Side-chain edits in a minibinder against a Nostocales low-complexity protein

The binder covers a row of neighbouring loops on a low-complexity protein from Nostocales, a surface where aromatic rings, isoleucines and methionines lie among acidic side chains and an arginine. It is an 85-residue minibinder that lays its first and third helices across these loops. All the structures and binding outcomes here are computed predictions, and none has been measured.

Target sequence: MEVNELLRRYQEGERDFKGVILIGCYLTEINLSGANLQRASLSEVDLSRANLVGTDLTEASLIRAKLTGANLTGANLSGANLFEAKLTGATLDGAELKMADLIDADFTAASLQGANLYGAYMMGTLLQGVIMPDGTIHC

Starting binder: SKPREGETRVEALKRRFKANTKRSAKRSYKKLKRLIKKVKPTEAEKEKLRALMKEFEDLAADDDSDDKDMFNVLKAIVRIYQKNA

Each mutant is made from the current lead, initially the starting binder, and its edits are carried forward only if it becomes the new lead.

R16->E seems not to matter for predicted binding. On helix 1, the arginine forms a salt bridge with target E44, whereas the glutamate finds no steady partner, so this ion pair appears dispensable.

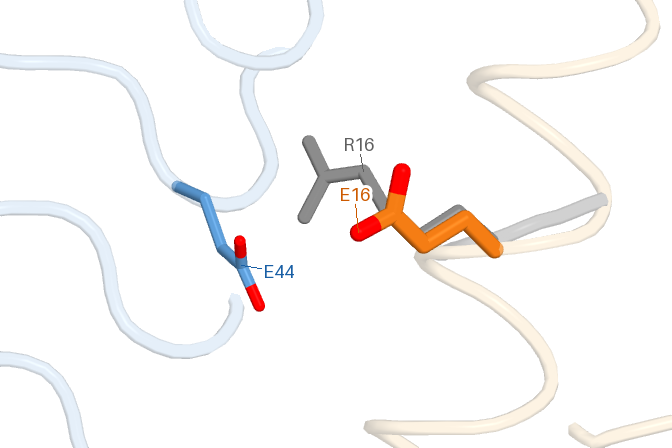
R16->E beside target E44, with the old side chain gray, the new one orange and target residues blue. Throughout, dashed lines are the polar contacts of just the one model drawn; a bond that most other predictions lack is treated as absent in the text.

The Q82->I mutant is predicted to be a far weaker binder than the current lead. On helix 3, Q82 hydrogen-bonds to the backbone of target A120 and M122 and rests against Y121. Isoleucine has no polar group to make those bonds, which may be why the mutant cannot be placed reliably on the target.

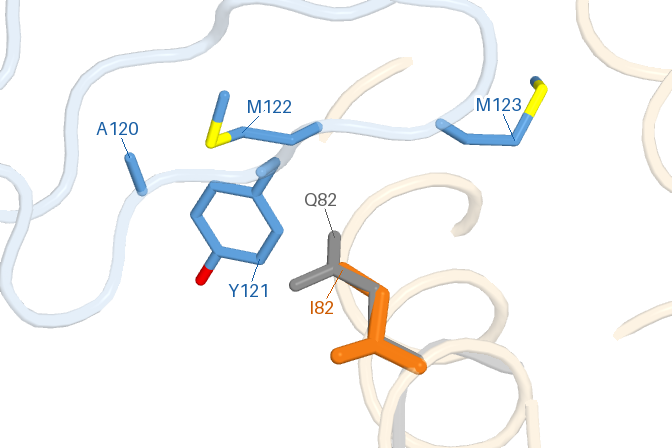
Q82->I, laid onto the earlier design's pose, with target A120, Y121, M122 and M123.

Predicted binding after S24->T + R79->M is weaker. On helix 1, threonine keeps the serine's hydrogen bond to target R64 but loses the one to E84. On helix 3, methionine still touches target Y121 but gives up the arginine's hydrogen bonds to that residue and to the G119 backbone. Either change could be responsible.

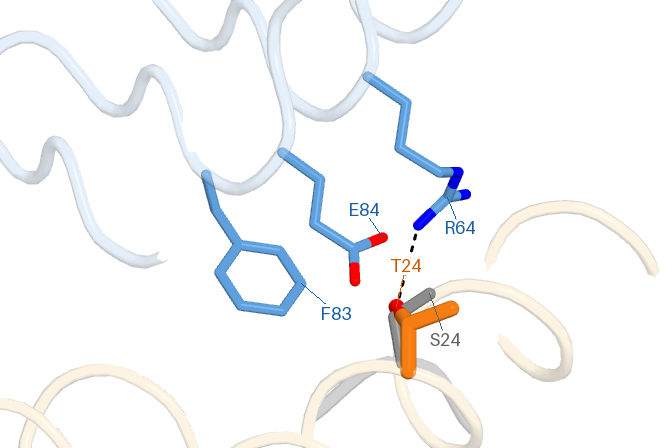
S24->T with target R64, F83 and E84.

For modelled binding, S24->D + K75->W is strongly detrimental, and no trustworthy complex emerges. Aspartate would put a negative charge beside target E84, the serine's hydrogen-bond partner. Tryptophan would need much more room where the helix 3 lysine lies against target D101 and Y121. Repulsion and crowding are both plausible, and this mutant cannot separate them.

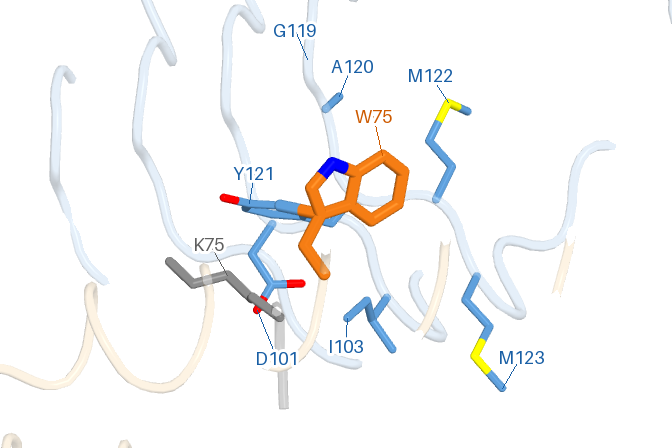
K75->W with nearby target residues, including D101, I103 and Y121.

If S28->I + V78->I is introduced, binding is expected to weaken greatly. Position 28 on helix 1 trades its hydrogen bond to target D104 for contact with I103, while position 78 on helix 3 keeps the same neighbours, target I103, Y121 and M123. Binder K75 gains a salt bridge to target D101, but binder S24 loses its bond to target E84 and binder K31 leaves target M123. The added bulk may shift how the helices sit.

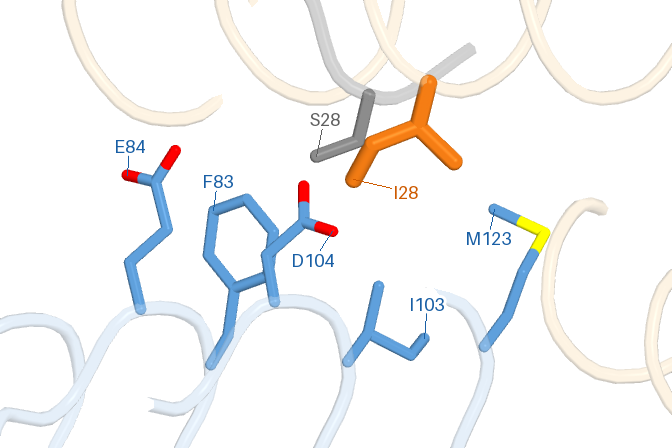
S28->I with target F83, E84, I103, D104 and M123.

For the binder carrying R27->E, computed association is on par with the current lead. This helix 1 position loses its salt bridge to target E84, and binder S24 loses its hydrogen bond to target R64. Neither interaction seems essential.

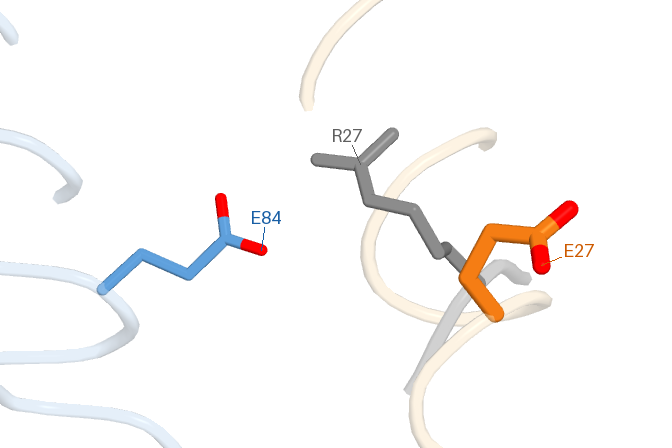
R27->E beside target E84.

R79->E seems to make little difference to predicted binding. Glutamate only grazes target Y121, giving up the arginine's packing and hydrogen bonds there and at G119, and the bridge from binder R16 to target E44 also goes. The contacts do not explain this tolerance, but it shows that a well-connected residue can be replaceable.

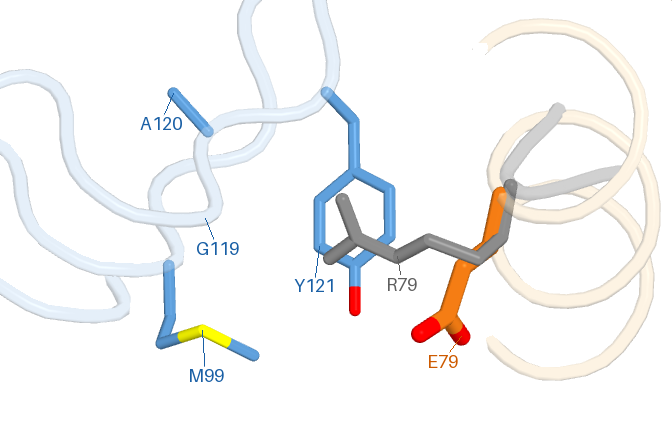
R79->E with target M99, G119, A120 and Y121.

Set against the current lead, the S24->W + R79->N mutant is a weaker binder in the prediction. Tryptophan spreads over target E44, I63, R64 and F83 without the serine's hydrogen bonds, and asparagine scarcely reaches target Y121. Binder T21 loses its bond to target R64, binder R27 comes close to that same positive charge, and binder K31 leaves target M123. A new bond from binder Q82 to the target M123 backbone apparently cannot compensate. Since position 79 tolerates glutamate, the tryptophan is the likelier cause, though it is not tested alone.

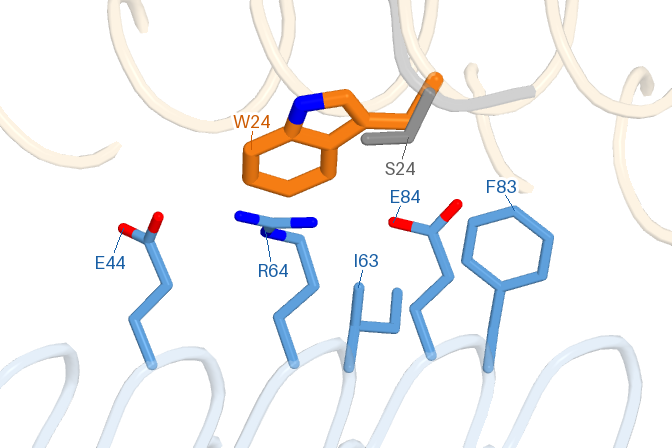
S24->W with target E44, I63, R64, F83 and E84.

Modelled binding after R79->K + Q82->E is far weaker, with no dependable placement of the binder. Lysine preserves the charge at 79. Glutamate preserves the shape at 82 but, unlike glutamine, cannot donate a hydrogen bond to a backbone carbonyl. Together with Q82->I, this suggests that the target backbone at A120 and M122 needs the amide, although the lysine may contribute to the loss.

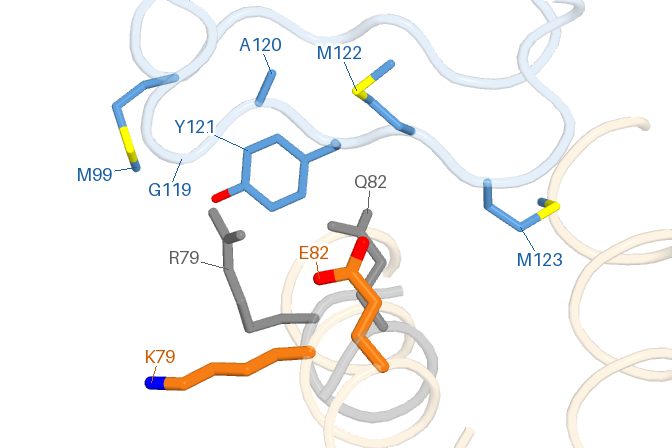
R79->K + Q82->E, laid onto the earlier design's pose, with target M99 and G119 through M123.

For predicted binding, Y81->W is beneficial, and this mutant becomes the current lead. Both rings lie against target M123 from helix 3, and the only contact change elsewhere is loss of the bridge from binder R16 to target E44. Methionine pairs well with aromatic faces, so the broader indole may simply cover it better.

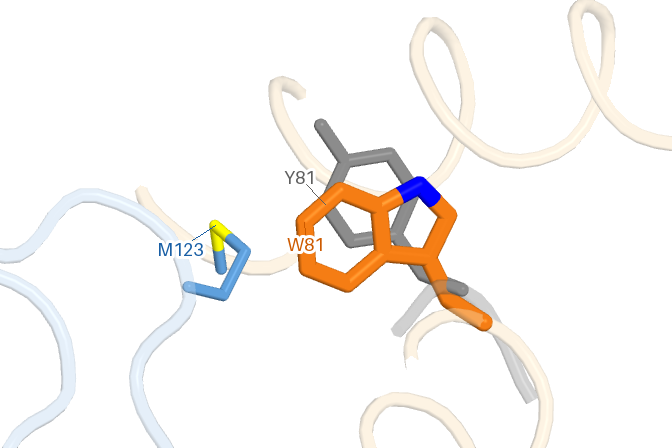
Y81->W beside target M123.

With F17->D introduced, binding is expected to stay about the same. The helix 1 phenylalanine lies across target S43, E44 and I63. Aspartate instead hydrogen-bonds to S43 and forms a salt bridge with target R64, while sitting near the like charge of E44. The polar gains may roughly offset that repulsion and the lost packing.

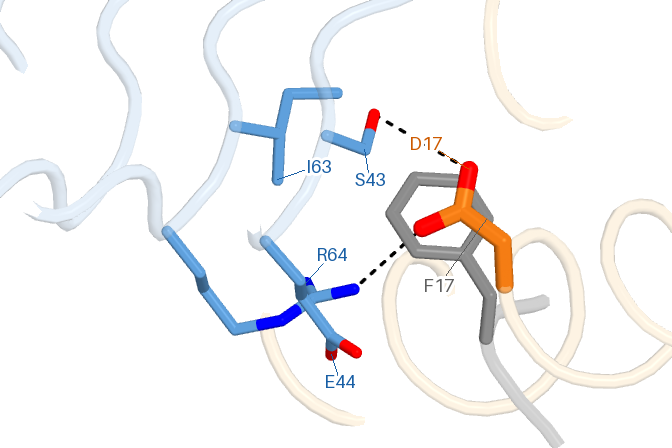
F17->D with target S43, E44, I63 and R64.

For the binder carrying K75->Y, computed association is strongly disfavored relative to the current lead. Tyrosine keeps the lysine's contacts with target D101 and Y121, adds I103 and even hydrogen-bonds to D101, so the contacts alone do not explain the drop. Perhaps a flexible, positive side chain suits the space beside that aspartate better than a rigid ring.

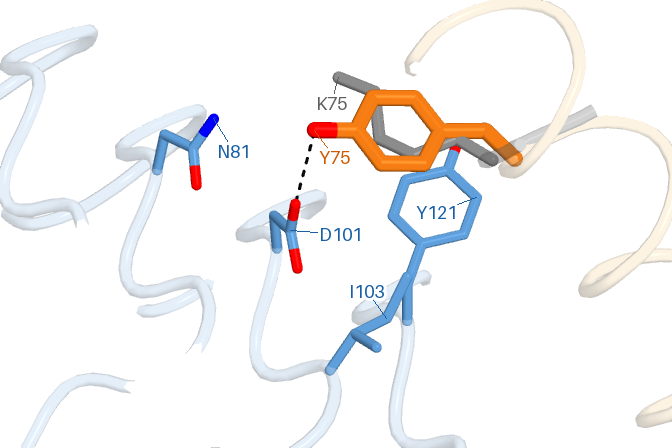
K75->Y with target N81, D101, I103 and Y121.

F71->M seems to help predicted binding, and it joins W81 in the current lead. On helix 3, phenylalanine touches target I63 and F83, whereas methionine touches only F83. Binder F17 moves from target S43 and I63 toward I23, and its backbone gains a hydrogen bond to target R64. Binder N20 gains one to target E44, while binder L74 leaves target I103. The more pliable side chain may let helix 1 settle more comfortably.

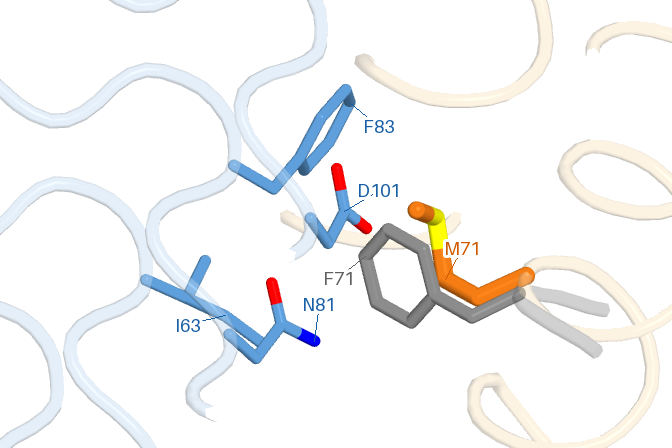
F71->M with target I63, N81, F83 and D101.

The N20->G mutant is predicted to bind more weakly than the current lead. Glycine loses the hydrogen bond to target E44 and only brushes R64, and binder K14 loses contact with target I23. Glycine's low helix propensity may add to the cost in helix 1.

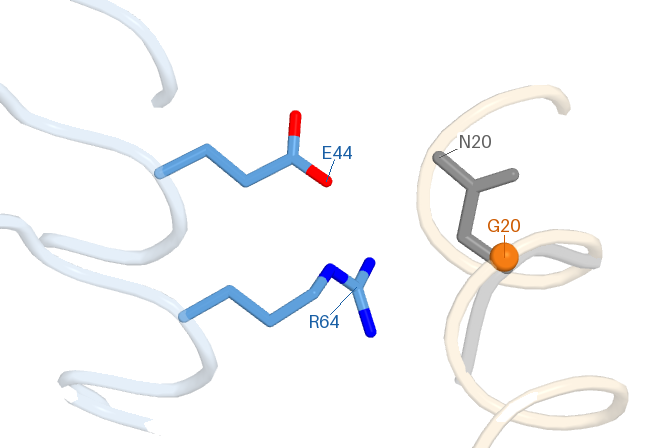
N20->G with target E44 and R64.

Computed binding after S24->R is about the same. Arginine stays against target F83 and replaces the serine's hydrogen bond to E84 with a salt bridge, but it also presses against the positive R64. Binder R27 loses its own bridge to target E84 and binder F17 its backbone bond to target R64, while binder L74 regains target I103. Gains and losses appear to cancel.

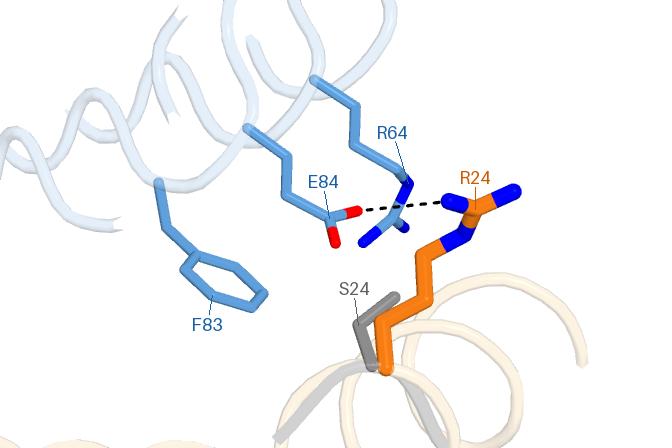
S24->R with target R64, F83 and E84.

For modelled binding, A25->D is severely detrimental, leaving no reliable bound arrangement. The helix 1 alanine makes only glancing contact with target F83. A larger, charged group probably cannot fit or stay hydrated beside that ring, though it could also disturb the binder's own fold.

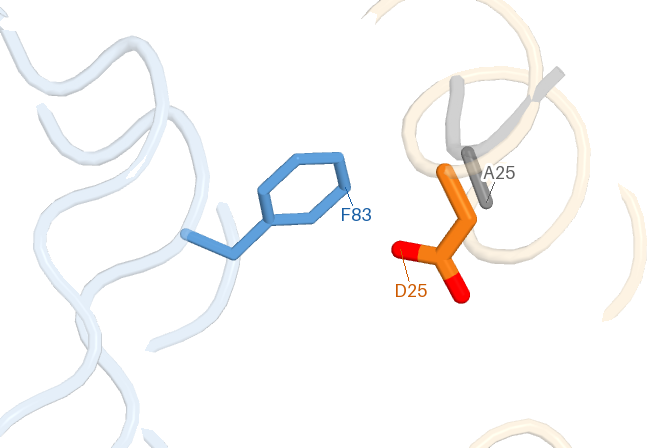
A25->D, laid onto the earlier design's pose, beside target F83.

If F17->A + N20->R is introduced, binding is expected to improve, and both edits enter the current lead. Alanine gives up the ring's contacts with target I23, G24 and E44 but keeps the backbone bond to R64. Arginine turns the hydrogen bond with target E44 into a salt bridge, despite the nearby charge of R64. Binder K14 also gains contact with target I21, and binder T21 with target F83. Removing the ring may make room for the arginine, but the credit belongs to the pair.

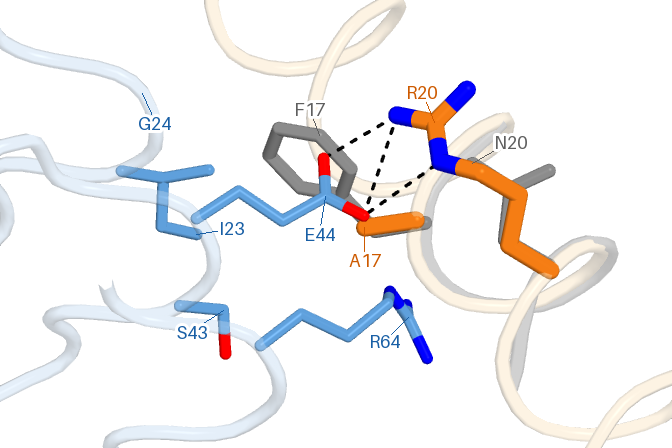
F17->A + N20->R with target I23, G24, S43, E44 and R64.

For the binder carrying L35->F, predicted association matches that of the current lead. Leucine and phenylalanine both reach target M123 from helix 1, and a ring on this side of the methionine seems to add nothing.

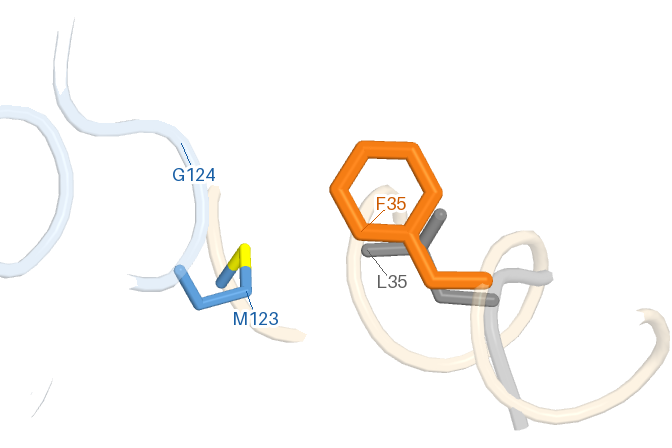
L35->F with target M123 and G124.

The best design overall carries F17->A + N20->R + F71->M + Y81->W. Its interface is modelled with confidence, and it is predicted to bind far better than the starting binder.

Final binder: SKPREGETRVEALKRRAKARTKRSAKRSYKKLKRLIKKVKPTEAEKEKLRALMKEFEDLAADDDSDDKDMMNVLKAIVRIWQKNA

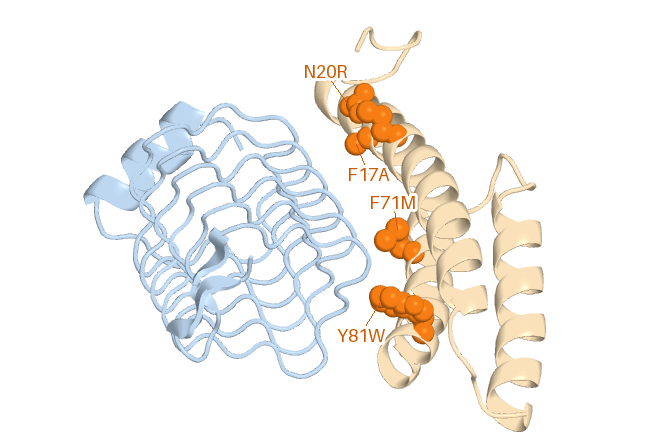
The whole final complex, with the target pale blue, the binder pale orange and the side chains that differ from the start as orange spheres.

The predictions favor a binder that surrounds target M123 with nonpolar surface, using L32, L35, V78 and a tryptophan at 81, and that offers the neighbouring target backbone a glutamine at 82. They favor lysine at 75 beside target D101 and Y121, and methionine over phenylalanine at 71 against target F83. Along helix 1, the preferred design has serines at 24 and 28 bonding to target E84 and D104, a lysine at 31 also pairing with D104, and alanine at 17 together with an arginine at 20 that reaches target E44.

The charges at binder positions 16, 27 and 79 appear negotiable. The predictions argue against replacing Q82, or placing a ring at 75, an aspartate at 25 or a glycine at 20. They also disfavor enlarging 28 and 78 together and, less certainly, side chains at 24 that give up the polar link to target E84.